# Side-chain swaps in a nanobody against a Phascolarctobacterium glycosyltransferase

Target, a glycosyltransferase family 2 protein from Phascolarctobacterium (possibly one domain of it): MNKEPLINIIVPVYNTEKYIRKCLDSIVNQTYRNLEIILVDDGSTDSSGDICDEYAHKDARIKVIHKENGGVSSARNAALDLCTPGGGTSLPLLTVMIG

Starting nanobody, numbered sequentially along the chain: QVQLVESGGGSVQAGGSLRLSCAASGNTSSLKFMGWFRQGPGKEREGVASIMIRRGSTYYTDSVKGRFTISQDNAKNTIYLQMNSLKPEDTAMYFCAGQGYGRYSGNFWETADYWGRGTQVTVSS

The two are predicted to dock like this:
């Protein structure tokens, strides 16, 4: 049987401790299951980074990058370097903004 | 650098209990997760239980839920694994493991950085 195509979701994270759980819960509970979720902790100083790590430990589809703050473009680029190569097919890449 | 030393392993009859300890030393403030893995005879190493040190959140594999409890004593830099209702299939070398803070994080079960030498648990029928 053919599997659903993989969708890559990039979530830049910066000092969003109040909102990040709701955002991540909505993503992990999607009826579309074949996801690679890359959380980019862009130098958070609150508990956002720890929350990212907690979610990655609970859900194998989630990977986390912790980097020095550099803004959304820098976060997106770091995530692209980590993404699983999709074998050349045009699969959707989604950037989800928190807050 | 972090060093991990396990203790508390041994032999017990099925239905019995054991408590494992893992003491961490060195740069322990750098630890994000600590936990337990096990490797039975002829089997792949598998995760058992883990704890996120700062938050206290605990995680278990399905085969041990309800029987094993992981806990920590931060003053002693030590985690424990209370193993109750032991079965012969729990027989394994049990390893303490830890993951530090770093640039990349994944599932702790796949990305542990530090490892103890292991302690043998044998459960007889």
């Amino acid at each position: 049987m053919n599997k659903e195509p993989l969708i890559n979701i990039i979530v830049p994270v910066y000092n969003t401790e109040k909102y990040i759980r709701k955002c991540l819960d909505s993503i992990v509970n999607q009826t579309y299951r074949n996801l690679e979720i890359i959380l980019v902790d862009d130098g958070s100083t609150d508990s956002s980074g720890d929350i990212c790590d907690e979610y990655a430990h609970k859900d194998a589809r989630i990977k986390v990058i912790h980097k020095e703050n550099g803004g959304v473009s820098s976060a997106r680029n770091a995530a692209l370097d980590l993404c699983t190569p999709g074998g050349g097919t045009s699969l959707p890449l989604l950037t989800v903004m928190i807050g | 650098q972090v060093q991990l030393v396990e203790s508390g392993g041994g032999s017990v009859q099925a239905g019995g209990s054991l408590r494992l300890s893992c003491a961490a030393s060195g740069n322990t403030s750098s630890l994000k997760f600590m936990g337990w893995f096990r490797q039975g005879p002829g089997k792949e190493r598998e995760g058992v239980a883990s704890i996120m040190i700062r938050r206290g959140s605990t995680y278990y594999t399905d085969s041990v839920k309800g029987r094993f409890t992981i806990s920590q004593d931060n003053a002693k830099n030590t985690i424990y694994l209370q193993m109750n209702s032991l079965k012969p299939e729990d027989t394994a070398m049990y390893f303490c493991a830890g993951q530090g803070y770093g640039r990349y994080s994944g599932n702790f079960w796949e990305t542990a950085d530090y490892w103890g030498r292991g302690t043998q648990v044998t459960v007889s029928s």

All structures and effects on binding reported here were predicted by computation, and none was measured in a laboratory.

## 1. S50→A

Compared with the starting design, S50→A was predicted to bind worse. The swap removed a hydroxyl from CDR2, but neither design had a reliable docking position, so contacts could not explain the loss. The starting design remained the current lead.

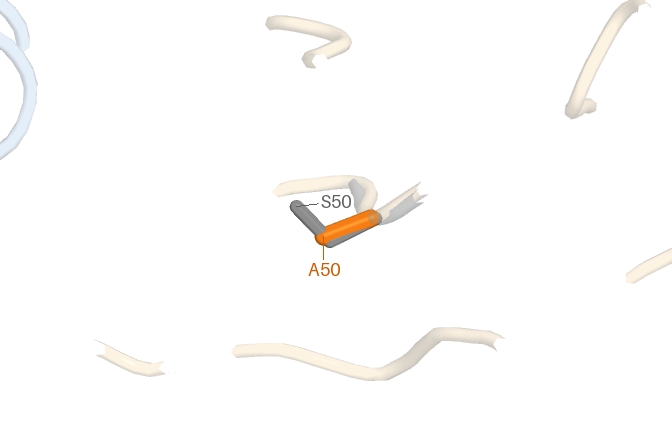
S50→A, with the old binder laid onto the new pose, old side chain gray and new orange; target residues, blue in these close-ups, are too distant to be drawn. In every panel, a dashed line is a polar contact in that particular model; only those that persist from model to model count as bonds in the text.

## 2. F33→V

After F33→V, the binder was expected to bind more loosely. A small branched side chain replaced an aromatic ring in CDR1. Placement on the target stayed uncertain, leaving the cause open, and the swap was dropped.

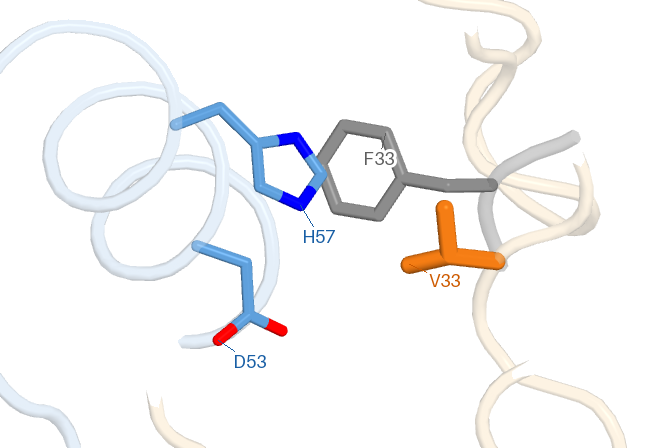
F33→V, shown with target D53 and H57.

## 3. F108→L

The F108→L mutant showed roughly the same predicted affinity as the current lead. This CDR3 position stayed hydrophobic, but with no dependable model of either complex, the tie revealed little about its role. F108 was retained.

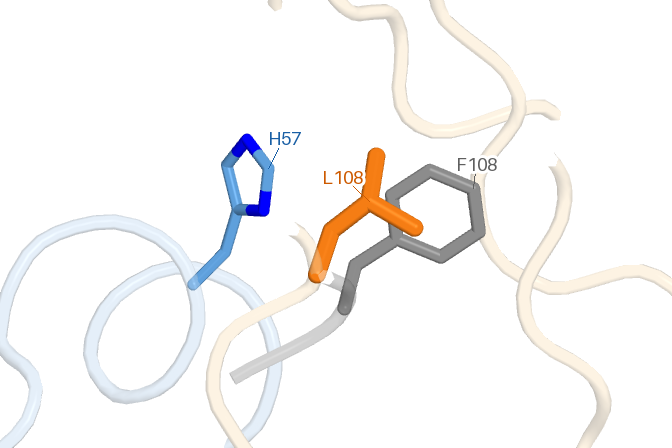
F108→L, shown with target H57.

## 4. M52→F + R55→L

With M52→F + R55→L, predicted binding rose sharply. A well-defined complex emerged, with both CDR2 residues against a target helix: binder F52 lay on target D50, D53 and E54, and binder L55 on D50 and E54.

Although these target residues are acidic, their side-chain carbons offer a surface that a ring and a leucine could plausibly cover. Neither swap was tested alone, so the credit was shared. This mutant became the current lead.

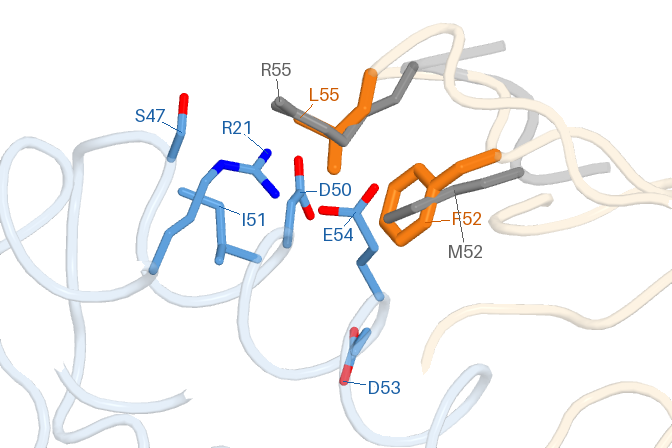
M52→F + R55→L, shown with target R21, S47, D50, I51, D53 and E54.

## 5. Y59→F

Against the current lead, Y59→F was predicted to bind better. In CDR2, binder Y59 had rested on target E54, H57 and K58 and hydrogen-bonded to E54. Phenylalanine kept the packing without that bond, while binder N107 gained a hydrogen bond to target H57. The ring therefore seemed to matter more than its hydroxyl, which may not have repaid the cost of leaving water. The swap was carried forward.

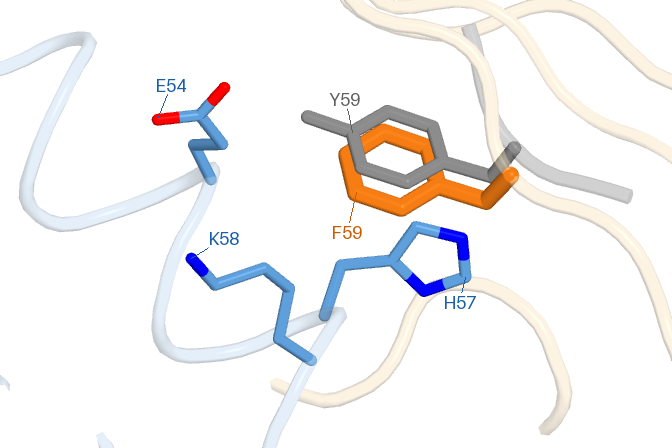
Y59→F, shown with target E54, H57 and K58.

## 6. N107→R

After N107→R, the binder was expected to bind more tightly. This CDR3 residue traded its hydrogen bond to target H57 for packing against both H57 and A60, in the adjoining loop. No salt bridge appeared, suggesting that arginine helped through its reach and broad, flat tip. The mutant became the current lead.

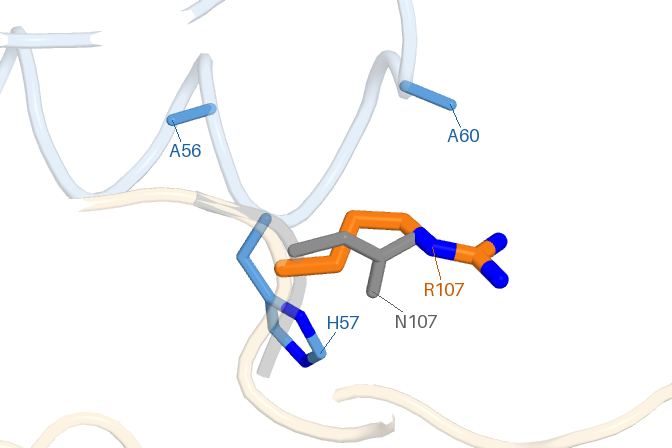
N107→R, shown with target A56, H57 and A60.

## 7. F33→L + G102→K

The F33→L + G102→K mutant showed a large loss in predicted affinity. Binder F33 had leaned on target H57, whereas leucine made no lasting contact. In CDR3, K102 only grazed target H66, as glycine had.

CDR2 also shifted: binder F52 left target D50 and met H57, and binder L55 touched target I51. Losing the ring or the flexible glycine could each have been responsible. Neither swap was kept.

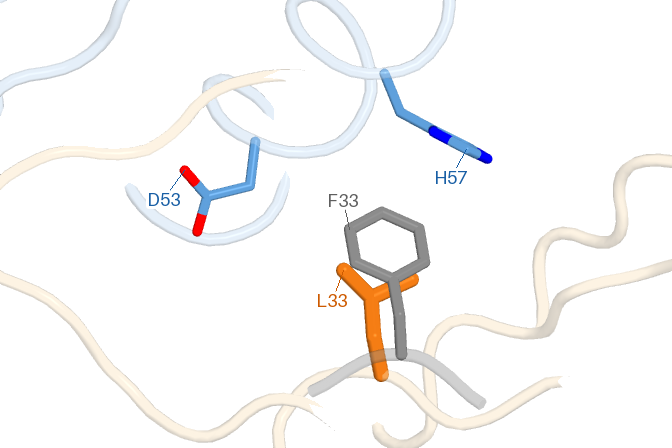
F33→L, shown with target D53 and H57.

## 8. W109→T

With W109→T, predicted binding fell steeply. The CDR3 tryptophan had packed against target H57, a contact that threonine did not sustain. Binder R107 also lost its packing on H57, the backbone of binder F108 lost its hydrogen bond to it, and CDR2 shifted as in mutant 7. The bulky indole probably supported the whole arrangement around this histidine, and W109 stayed.

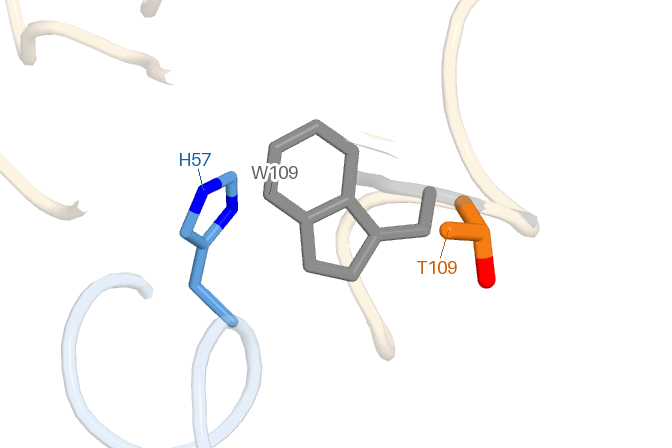
W109→T, shown with target H57.

## 9. Y104→V

Relative to the current lead, Y104→V was computed to be about equivalent. Binder Y104 in CDR3 had lain against I65 on a target strand, while valine merely brushed target V64 and L82. The tyrosine's packing thus appeared dispensable, but the swap offered no gain and was not adopted.

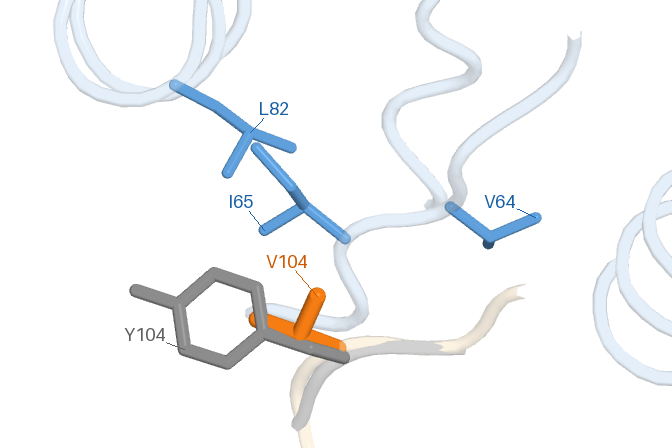
Y104→V, shown with target V64, I65 and L82.

## 10. F59→Y + R107→T

After F59→Y + R107→T, the binder was expected to bind more loosely. Binder Y59 regained its hydrogen bond to target E54. Binder T107 packed on target H57 and hydrogen-bonded to its side chain and backbone, but did not reach A60. Binder Y101 lost its bond to target D50.

The new hydrogen bonds apparently did not offset these losses, consistent with mutants 5 and 6. The current lead was unchanged.

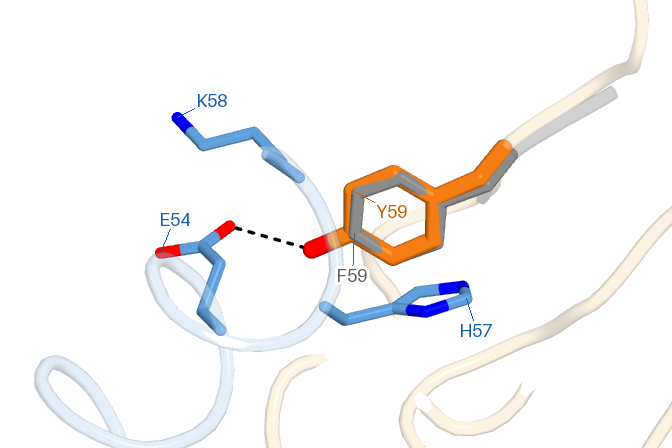
F59→Y, shown with target E54, H57 and K58.

## 11. Y104→E + R107→Y

The Y104→E + R107→Y mutant had far lower predicted affinity than the current lead. Binder E104 gave up target I65 and sat at the fringe of V64 and L82, an unpromising hydrophobic setting for a charge. Binder Y107 kept target H57 and A60 and added D59.

Despite that wider coverage, the hydrogen bonds from binder Y101 to target D50 and from the binder F108 backbone to target H57 disappeared. The loss could not be assigned to either swap, and both were discarded.

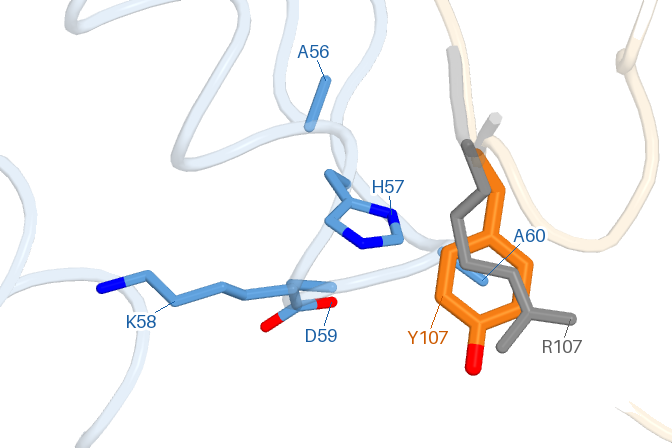
R107→Y, shown with target A56, H57, K58, D59 and A60.

## 12. K32→H + F52→K

With K32→H + F52→K, predicted binding dropped markedly, and the binder no longer docked reliably. K32 in CDR1 had packed against target D53 and formed a salt bridge with it, which a shorter, mostly neutral histidine would struggle to replace. Binder F52 had covered target D50, D53 and E54. A lysine facing these acids did not rescue the pair, and the current lead stood.

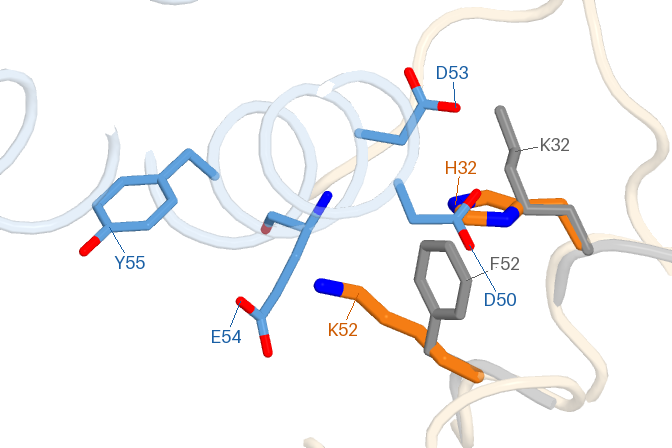
K32→H + F52→K laid onto the earlier design's pose, with target D50, D53, E54 and Y55.

## 13. R107→K

Compared with the current lead, R107→K was predicted to bind worse. Lysine preserved the charge and the contact with target H57 but lost A60, while binder S57 gained packing on target E54. Positive charge alone therefore seemed insufficient, and the shape of arginine probably fitted better. R107 was retained.

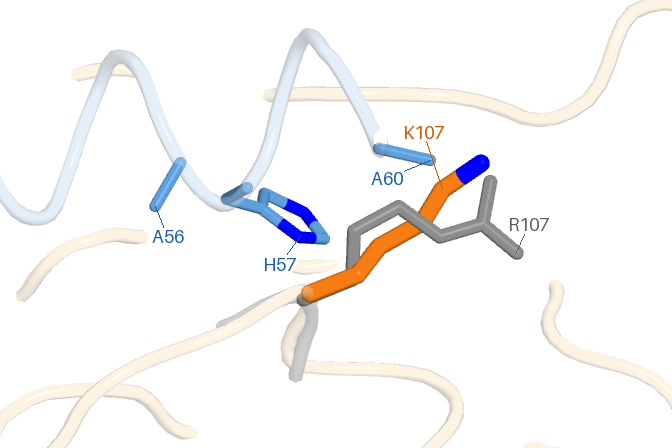
R107→K, shown with target A56, H57 and A60.

## 14. L55→E + G106→L

After L55→E + G106→L, the binder was expected to bind far more loosely. Binder L55 had rested on target D50 and E54, whereas glutamate held no stable contact, plausibly because like charges repel. In CDR3, G106 had skimmed target A56, H57 and I62, and leucine instead packed against K63.

Hydrogen bonds from binder S57 to target E54 and from binder Y101 to target D50 were also lost. Repulsion, loop distortion or both may have contributed, and neither swap was kept.

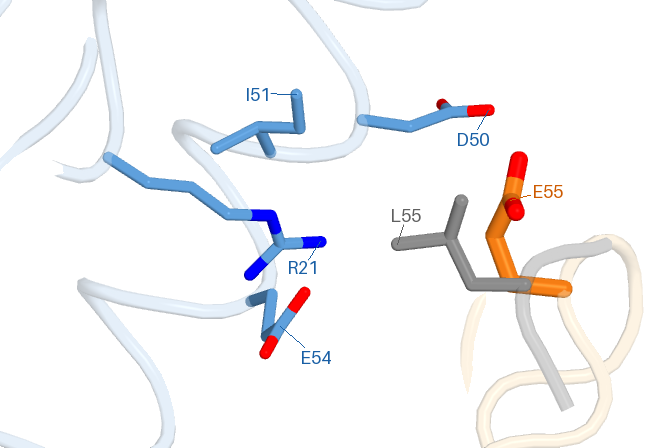
L55→E, shown with target R21, D50, I51 and E54.

## 15. Y101→N

The Y101→N mutant showed a large deficit in predicted affinity. The CDR3 tyrosine had hydrogen-bonded to target D50. Asparagine can also donate such a bond, but it was probably too short and made no persistent contact. New packing of binder F33 on target D53 did not compensate, and Y101 stayed.

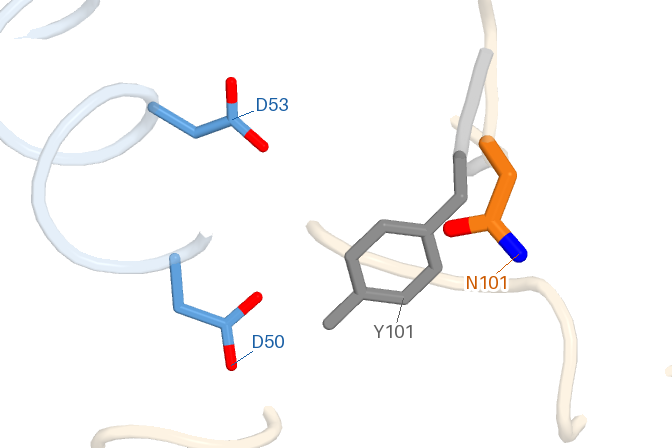
Y101→N, shown with target D50 and D53.

## 16. S105→N

With S105→N, predicted binding declined greatly. Binder S105 in CDR3 had hydrogen-bonded to target D53, packed against target V64 and paired with the V64 backbone. Asparagine kept only the backbone bond, although binder Y101 gained packing on target D50. The small serine seemed to fit between helix and strand in a way the larger amide could not, and it was retained.

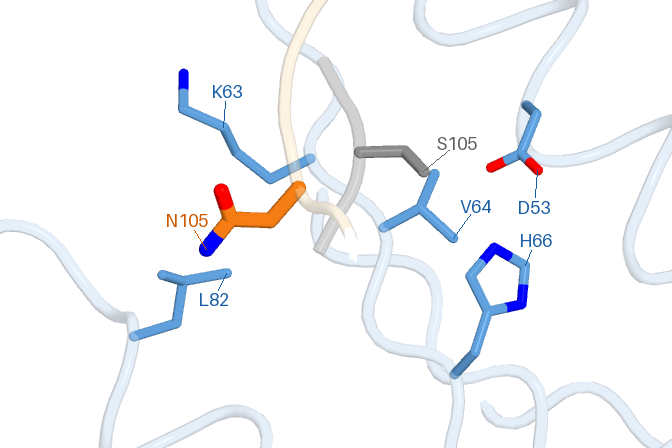
S105→N, shown with target D53, K63, V64, H66 and L82.

## 17. Y101→R

Against the current lead, Y101→R was predicted to bind worse. A salt bridge replaced the hydrogen bond to target D50, and binder R103 gained packing on target I65. The loss was milder than with asparagine, suggesting that reaching D50 helped. The contacts did not explain why tyrosine was still preferred, though its rigidity may have mattered. The swap was dropped.

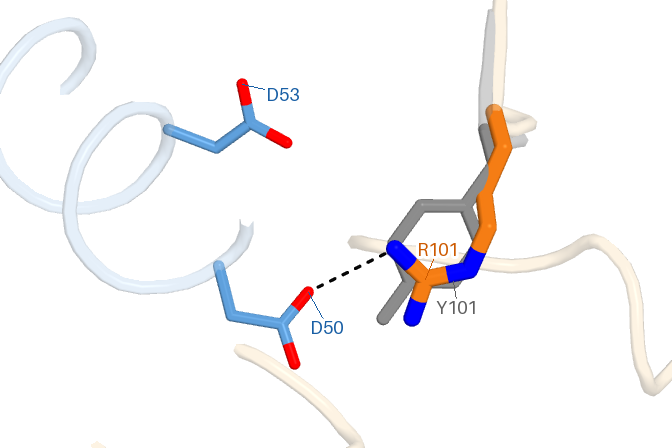
Y101→R, shown with target D50 and D53.

## 18. F33→T + R107→L

After F33→T + R107→L, the binder was expected to bind much more weakly. Binder T33 lost touch with target H57, and binder L107 kept H57 but not A60. CDR2 shifted as in mutants 7 and 8, and binder R103 met target I65.

All three mutants had removed an aromatic neighbor of H57, suggesting that these rings held the binder in register. The share of each swap remained unresolved, and neither was adopted.

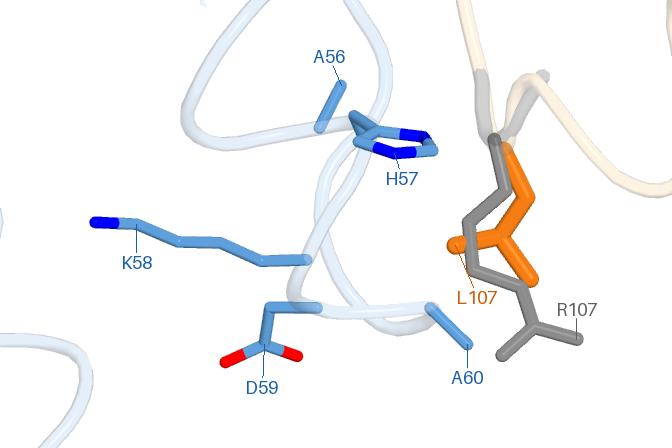
R107→L, shown with target A56, H57, K58, D59 and A60.

## 19. R54→G

The R54→G mutant showed lower predicted affinity than the current lead. Binder R54 in CDR2 had formed a salt bridge with target D50, and glycine left no stable contact. The missing charge pair was the likely cause, perhaps along with a more flexible loop. R54 was retained.

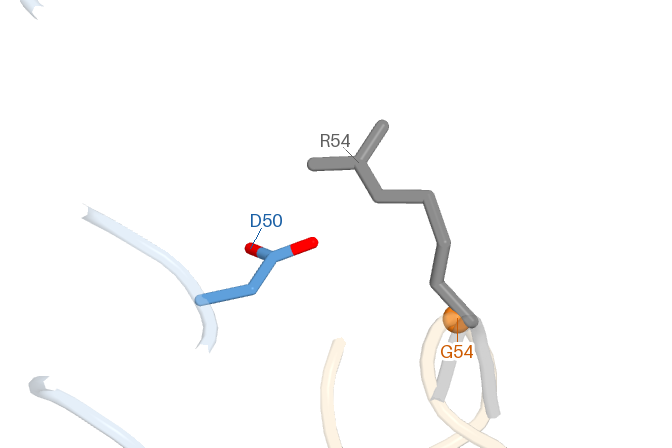
R54→G, shown with target D50.

## Best design and what the predictions favor

The best design was mutant 6, carrying M52→F + R55→L + Y59→F + N107→R. It had a confidently modelled interface and was predicted to bind far better than the starting nanobody.

Final sequence: QVQLVESGGGSVQAGGSLRLSCAASGNTSSLKFMGWFRQGPGKEREGVASIFIRLGSTFYTDSVKGRFTISQDNAKNTIYLQMNSLKPEDTAMYFCAGQGYGRYSGRFWETADYWGRGTQVTVSS

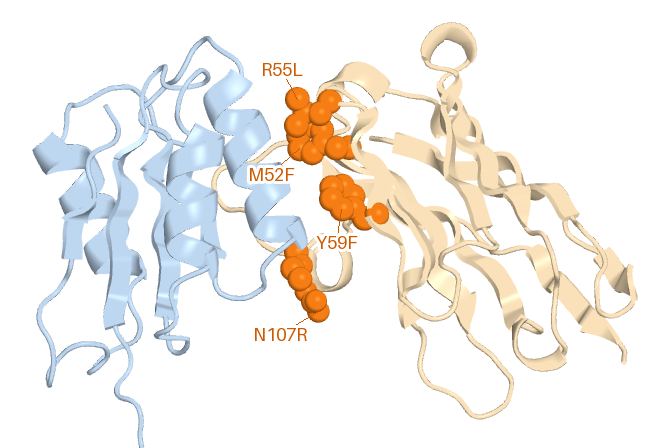
The final complex, with the target pale blue, the binder pale orange and side chains that differ from the start as orange spheres.

The predictions favored a binder centered on the target helix bearing D50, D53, E54 and H57. Around target H57, they favored aromatic rings at binder F33, F59 and W109, with R107 extending to target A60. Binder F108 packed against the same histidine, and binder S50 hydrogen-bonded to it.

The acidic part of the helix suited hydrophobic cover from binder F52 and L55, combined with well-placed polar partners. Binder R54 and Y101 met target D50, binder K32 and the small S105 met target D53, and binder S57 met target E54. Alongside, the backbones of binder R103 and S105 paired with target strand residues H66 and V64, while binder position 104 tolerated valine.

The predictions disfavored shrinking the rings around target H57, enlarging binder S105, replacing binder Y101 or R107, and removing the binder R54 side chain. On the weaker evidence of paired swaps, they also disfavored glutamate at binder positions 55 and 104, replacing binder K32 or F52, and adding bulk at binder G102 or G106. An extra hydrogen bond or salt bridge did not by itself ensure better predicted binding.